# Side-chain changes in a nanobody against an archaeal DNA-binding protein

The target was a DNA-binding protein from Archaea.

Target sequence: MAEFIPISQVKKMRSGINAKAEVKSKGDPRTVNLKNGGTVDVCDAVIADGETEDDQMKLTLWGDDIKAVNVGDVVVITNGYTNEFKGEVSLTKGKFGQMEVNPQ

Starting nanobody sequence: EVQLVESGGGLVQPGRSLTLSCAASGFTVSIYLMGWYRQAPGKQRELVAAINNGGIYYADSVKGRFTISRDNAKNSIYLQMNSLRPEDTALYYCARIDDNEYDELFVWGQGTQVTVSS

Predicted starting complex, target first:
Amino acid sequence: MAEFIPISQVKKMRSGINAKAEVKSKGDPRTVNLKNGGTVDVCDAVIADGETEDDQMKLTLWGDDIKAVNVGDVVVITNGYTNEFKGEVSLTKGKFGQMEVNPQ
Amino acid sequence: EVQLVESGGGLVQPGRSLTLSCAASGFTVSIYLMGWYRQAPGKQRELVAAINNGGIYYADSVKGRFTISRDNAKNSIYLQMNSLRPEDTALYYCARIDDNEYDELFVWGQGTQVTVSS
Repeated sequence: MAEFIPISQVKKMRSGINAKAEVKSKGDPRTVNLKNGGTVDVCDAVIADGETEDDQMKLTLWGDDIKAVNVGDVVVITNGYTNEFKGEVSLTKGKFGQMEVNPQ
Repeated sequence: EVQLVESGGGLVQPGRSLTLSCAASGFTVSIYLMGWYRQAPGKQRELVAAINNGGIYYADSVKGRFTISRDNAKNSIYLQMNSLRPEDTALYYCARIDDNEYDELFVWGQGTQVTVSS
């Protein structure tokens, strides 16, 4: 059984991340260009596993995952990855991870 | 300075084995997703195997024949290649993979050549 890492610790990690959190907000999708040509939609969400700012972080949703995730959902990321851009750390499932929405 | 140095390539006959090694410096391999890629002449570089604390991935073409491993004390990863076939001929690269689902970033080694030929 994978153990879930608190969001406050996820921010300090890079790879192999197992996290469970609630979607608190979801921004508007935008279209980005891929390096190999073509496009994909991306959407930033905020997830949390507690009440403080340290218990919150950005979740980056790509493609079909955008429509799969709604505010109030519980998401479980297995083997996720964090990226940093301009000092902001964001969780993503990555190509090697999985995301489950409202798992039992 | 971040560096990856591969070794262990060579010319071997089909059915034989090789072990590739990758020594990392400037960062800790256990923190990152690490992998082996290969590039055959005229083809795109393709993922062969990857490893992090969350698990191990293999391309279907090598599953059961290749084994990726990691030695955190030596800050190194390895690729054990068994039952080698001519189609495994390629330049093999060690990589640190920043897994941004659609826009991956890499730190690459210089590569080590594996040639499988009778």

All structures and all shifts in binding described here came from computation, not measurement.

## The loops facing target W62, R14 and Y81

The first design changed N to S at position 100 of the nanobody (numbered sequentially along the chain), in CDR3, where the asparagine had grazed target W62 and N83. This was predicted to weaken binding greatly, and the starting sequence remained the current lead. No reliable model of the complex emerged. Such light contacts hardly explained the loss, so the asparagine may have helped shape the loop.

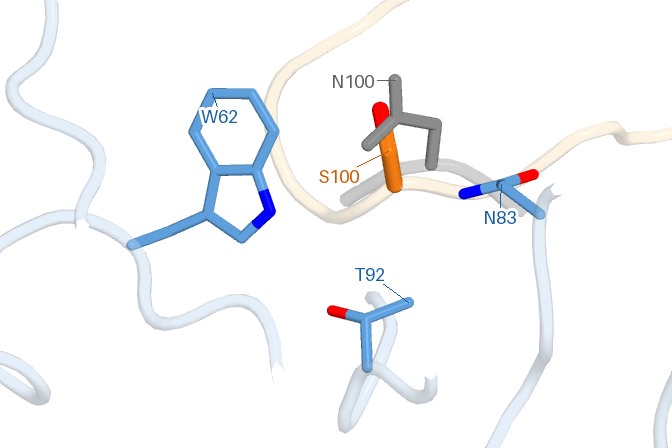
N to S at position 100, with the old side chain in gray, the new one in orange and target W62, N83 and T92 in blue. Dashes in these pictures mark polar contacts in a single prediction; the text goes by what most predictions agree on, which may be fewer bonds.

In CDR1, I to Y at position 31 replaced a side chain that lay against target R14. Predicted binding weakened, and the change was dropped. The tyrosine only brushed target R14 and S15, perhaps because its rigid ring fitted there less easily than an aliphatic chain.

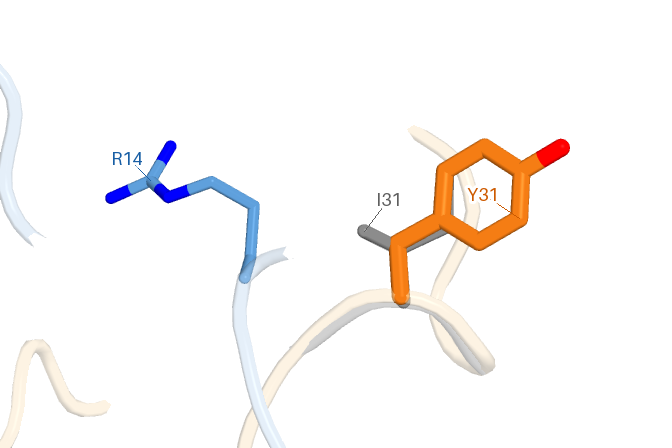
I to Y at position 31, beside target R14.

The next design combined G to E at position 54 and G to T at position 55, in CDR2, with D to T at position 99. Both glycines had skimmed target N79, and the first also G16. The aspartate had rested against target Y81, G94, K95 and F96, hydrogen bonding to the backbone of the last two. A large loss of binding was predicted, and the lead stood. The nanobody could not be placed with confidence. Removing a carboxylate that engaged the target backbone was one plausible cause, though no change was isolated.

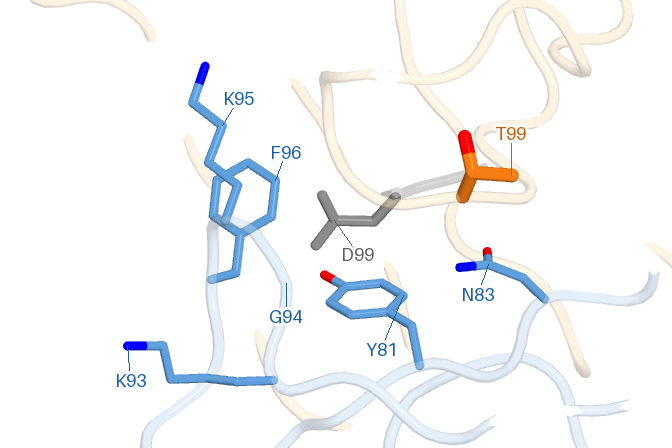
D to T at position 99, with target Y81, G94, K95 and F96.

N to Y at position 52, I to W at position 97 and D to I at position 98 were made together. The asparagine had hydrogen bonded to target S15 and N79, and the isoleucine had lightly touched target Y81. The aspartate had formed a salt bridge with target R14, besides contacting and hydrogen bonding to Y81. The set was predicted to weaken binding sharply and was discarded. It gave no dependable structure, possibly because bulkier, less polar groups had displaced two polar anchors.

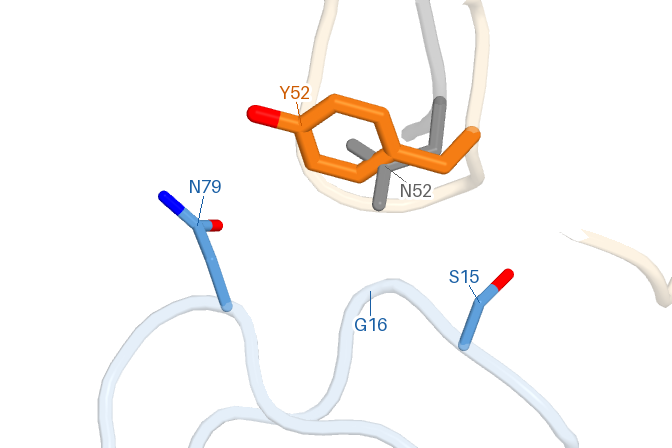
N to Y at position 52, with target S15, G16 and N79.

D to N at position 98 altered only that partner of target R14 and Y81. Modelled binding fell steeply, so the aspartate stayed. No convincing bound arrangement was found. Asparagine has nearly the same shape but no charge, which suggested that attraction to target R14 mattered in this lead.

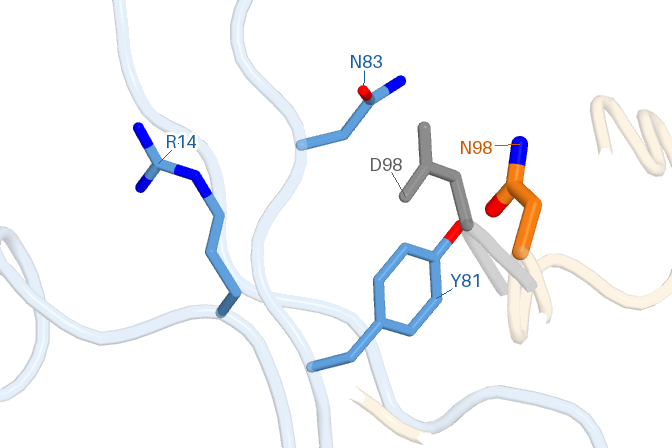
D to N at position 98, with target R14, Y81 and N83.

Another CDR3 design carried I to L at position 97, D to R at position 98 and D to I at position 103. The old residues had, respectively, grazed target Y81 and formed salt bridges with target R14 and K35. Much weaker binding was predicted, leaving the lead unchanged. The complex could not be modelled reliably. Both salt-bridging carboxylates were gone, and the new arginine may have repelled target R14.

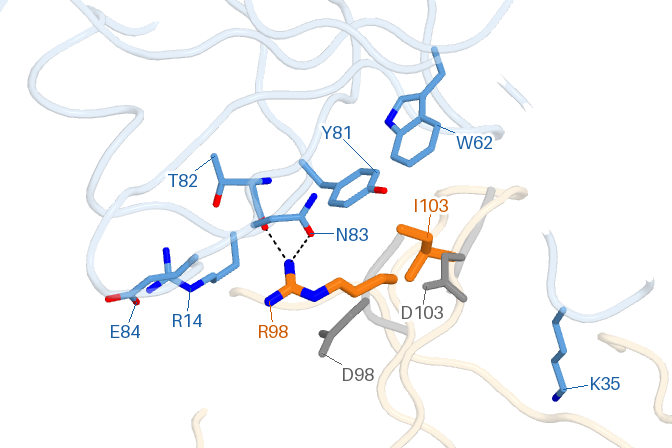
D to R at position 98 and D to I at position 103, with target R14, K35, W62 and Y81.

## The surface around target G16, N79 and F96

I to L at position 31, G to R at position 54 and L to Y at position 105 spanned all three CDRs. The isoleucine had leaned on target R14, while the glycine had made faint contact with target G16 and N79, and the leucine with target K35. The combination was predicted to strengthen binding and became the current lead. The arginine now lay firmly against target G16 and N79, whereas binder L31 and Y105 touched the target only lightly. Filling the space beside the former glycine was a likely contribution, but it was not tested alone.

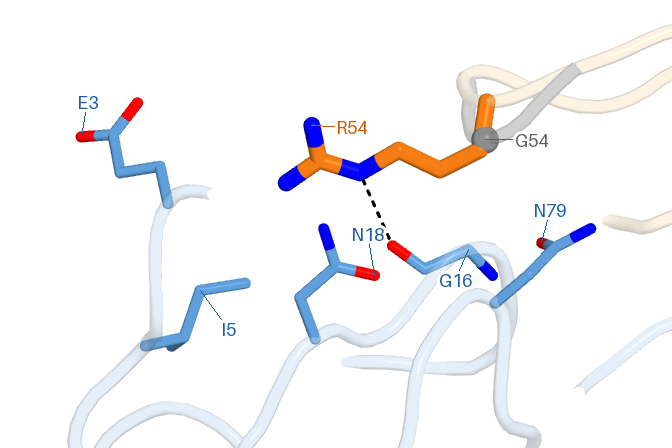
G to R at position 54, with target G16, N18 and N79.

On this background came L to W at position 31, N to H at position 53 and D to L at position 99. The leucine had brushed target R14 and S15, and the asparagine target S15 and G16. The aspartate had retained its hydrogen bonds to the backbone of target K95 and F96. Binding was predicted to be far weaker, and none of the changes was kept. No trustworthy placement resulted. A leucine side chain cannot accept those hydrogen bonds, and the tryptophan may also have crowded CDR1.

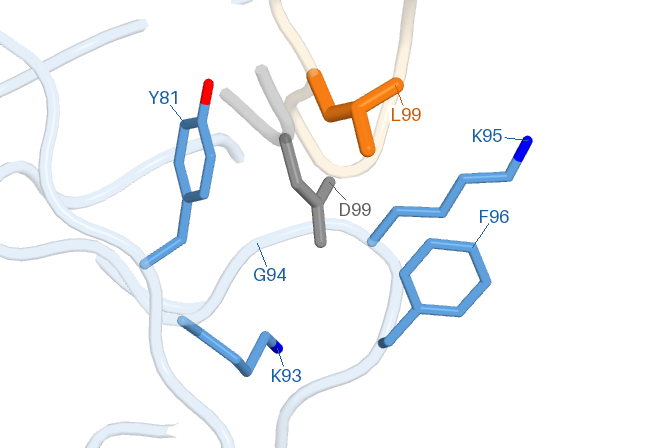
D to L at position 99, with target Y81, G94, K95 and F96.

The following design joined L to M at position 33, R to Q at position 54, D to E at position 99 and D to I at position 103. Binder L33 had contacted target F96, and binder R54 target G16 and N79. Binder D99 had held the target backbone, while binder D103 had paired with target K35 and touched W62. Together the changes were predicted to strengthen binding, and all passed into the current lead.

The methionine stayed on target F96, and the glutamine added hydrogen bonds to target N18 and the G16 backbone. The glutamate hydrogen bonded to target S15, lay against Y81 and F96, and made a backbone-to-backbone bond with K95. The isoleucine covered target V32 and W62. Elsewhere, binder L31 and N53 gained hydrogen bonds to the target backbone, while binder D98 left target Y81 and binder L47 left target F96. The new polar bonds and nonpolar cover may jointly have outweighed the losses.

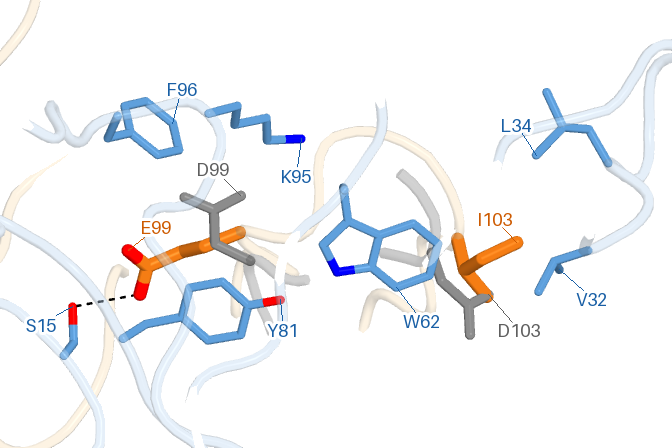
D to E at position 99 and D to I at position 103, with target S15, V32, W62, Y81 and F96.

N to T at position 52, Y to V at position 57 and N to D at position 100 each replaced a hydrogen-bonding residue. Binder N52 had bonded to target S15 and N79, binder Y57 to target N79, and binder N100 to target Y81 while resting on W62. The prediction was a severe weakening of binding, so the lead was retained. The bound geometry was uncertain. The shorter CDR2 side chains may have fallen short of their partners, and another charge may have strained an already acidic CDR3.

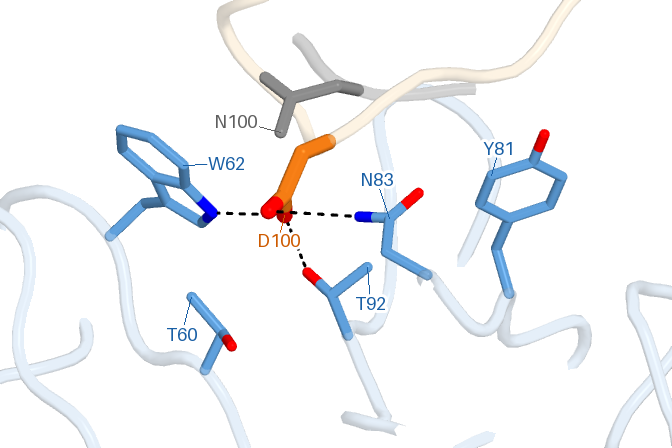
N to D at position 100, with target W62, Y81 and N83.

## CDR3 and its neighbours along target V40, W62 and K95

One design grouped M to I at position 33, Y to G at position 102, I to Y at position 103 and F to W at position 106. On the target, the methionine had met F96, the tyrosine V40 and W62, and the isoleucine V32 and W62, while the phenylalanine had just reached K95. These changes were predicted to weaken binding substantially and were set aside. No reliable complex was obtained. Glycine probably uncovered the nonpolar patch and loosened the loop, although the other changes could have contributed.

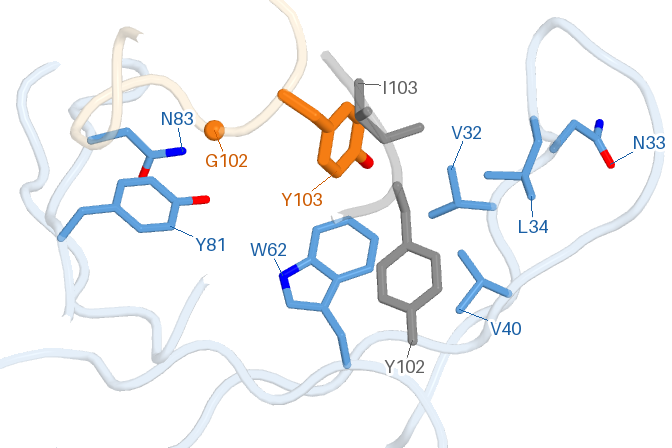
I to Y at position 103 and Y to G at position 102, overlaid on the earlier design's pose, with target V32, L34, V40 and W62.

I to W at position 97 was then made alone, where the isoleucine had by now settled against target F96. Predicted binding dropped sharply, and isoleucine was kept. The variant had no well-defined position on the target, suggesting too little room for an indole ring.

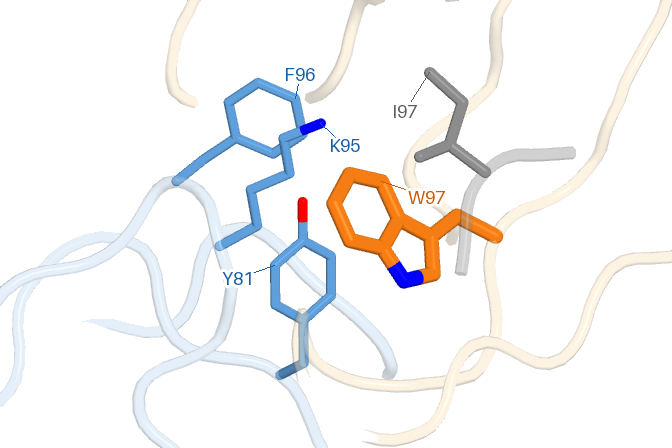
I to W at position 97, with target Y81, K95 and F96.

F to N at position 106 replaced the ring that had grazed target K95. The change was predicted to strengthen binding, making this design the current lead. The asparagine had no consistent target contact. However, binder L47, in the framework, and A50 closed onto target F96, and binder N100 gained a backbone hydrogen bond to target Y81, while binder L31 withdrew from target R14. The benefit was presumably indirect, perhaps through the seating of CDR3.

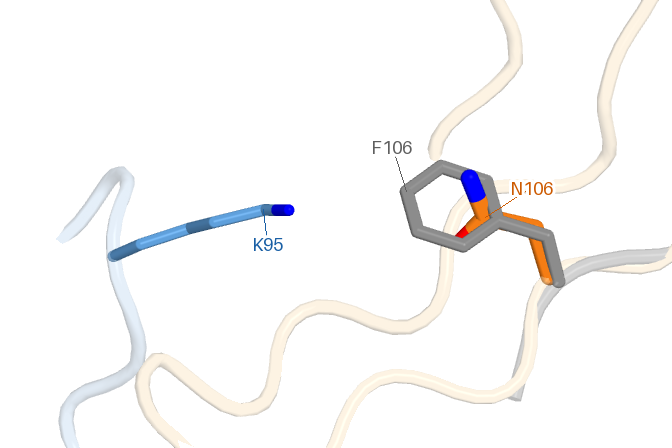
F to N at position 106, with target K95.

Next came N to S at position 53, Q to A at position 54, I to V at position 97 and I to L at position 103. The asparagine had contacted target G16, and the glutamine had hydrogen bonded to target G16 and N18. The first isoleucine had touched target F96, and the second target V32 and W62. Binding was predicted to stay about the same, and the lead was not replaced. On the target, the serine skimmed S15 and G16, the alanine still met G16 and N79, the valine kept F96 and the leucine kept only W62. Binder E104 gained a backbone hydrogen bond as binder N100 lost one. The glutamine's hydrogen bonds thus appeared dispensable, or were compensated for.

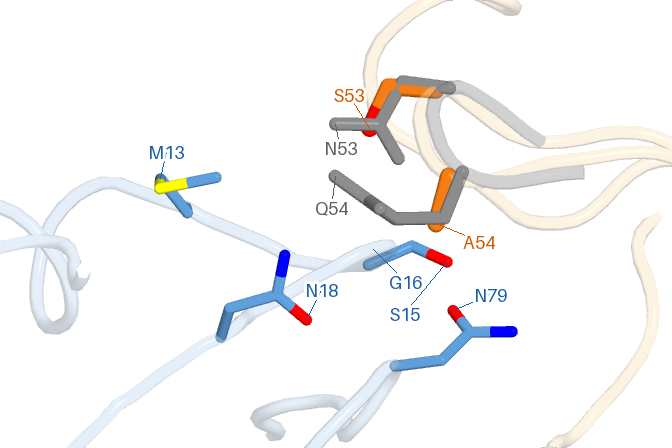
Q to A at position 54 and N to S at position 53, with target S15, G16, N18 and N79.

Y to K at position 102 exchanged the ring lying on target V40 and W62. It was predicted to weaken binding greatly and was not adopted. The lysine reached the same residues, while binder E101 gained a salt bridge with target K93 but approached the like-charged target D65. A flexible, charged chain was probably a poor substitute for a broad ring on this nonpolar surface.

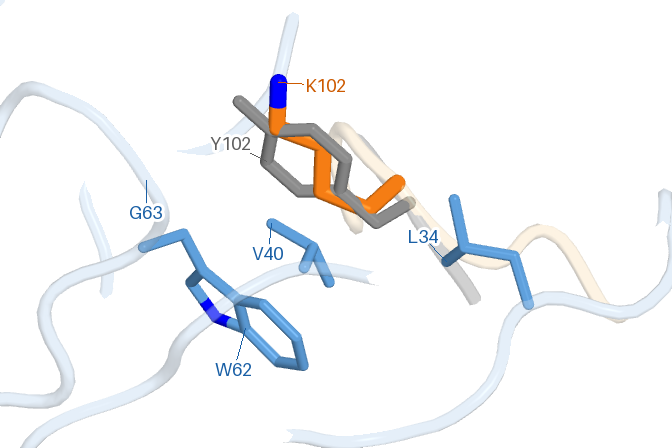
Y to K at position 102, with target L34, V40 and W62.

M to W at position 33 and I to F at position 97 were combined with E to Q at position 101 and Y to Q at position 105. The first two residues had both contacted target F96, and the others target K95 and K35, respectively. Computed binding was far weaker, and the lead held. No confident structure was produced. Two added rings may have crowded target F96, and removing a negative charge near target K95 may have added to the cost.

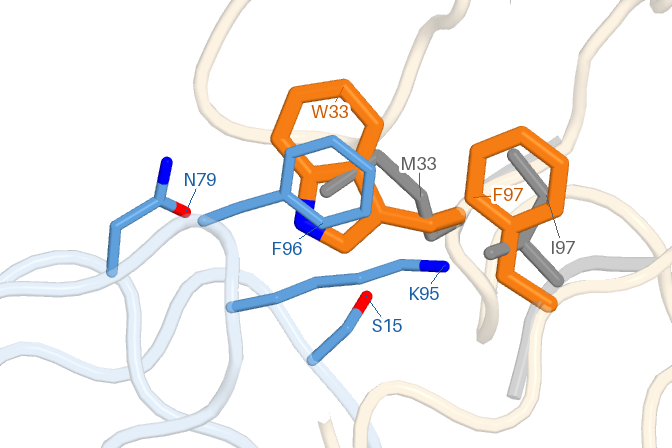
M to W at position 33 and I to F at position 97, with target S15, N79, K95 and F96.

## The interface as a whole

The best design overall was the lead that acquired N106. It also differed from the start by L31, M33, Q54, E99, I103 and Y105. It was predicted to bind far more strongly than the starting nanobody, and its interface was modelled with confidence.

Final nanobody sequence: EVQLVESGGGLVQPGRSLTLSCAASGFTVSLYMMGWYRQAPGKQRELVAAINNQGIYYADSVKGRFTISRDNAKNSIYLQMNSLRPEDTALYYCARIDENEYIEYNVWGQGTQVTVSS

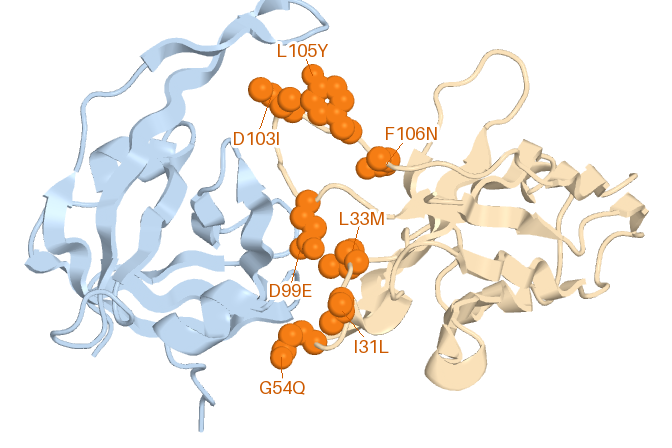
The whole final complex, with the target in pale blue, the nanobody in pale orange and side chains that differ from the start as orange spheres.

The predictions favored nonpolar cover for two aromatic sites on the target. Target F96 was surrounded by binder M33, L47, A50, Y57 and I97, with a modest aliphatic side chain preferred at position 97. Target W62, with V40 and V32, suited a ring at binder position 102 and accepted isoleucine or leucine at 103.

Around these sites, the favored polar contacts were binder N52 with target S15 and N79, binder N100 with target Y81, and binder E104 with target K95. Every lead had an acidic residue at position 99. Aspartate was strongly preferred to asparagine at position 98 in the starting design, although it was not among the final contacts. Position 54 accommodated arginine, glutamine or alanine against target G16 and N79, and asparagine outperformed phenylalanine at 106 without a steady contact.

Single changes argued against tyrosine at binder position 31, tryptophan at 97, asparagine at 98, serine at 100 and lysine at 102. With less certainty, because the changes came in groups, the predictions also disfavored replacing binder N52, removing the carboxylate at 99 or adding further rings around target F96.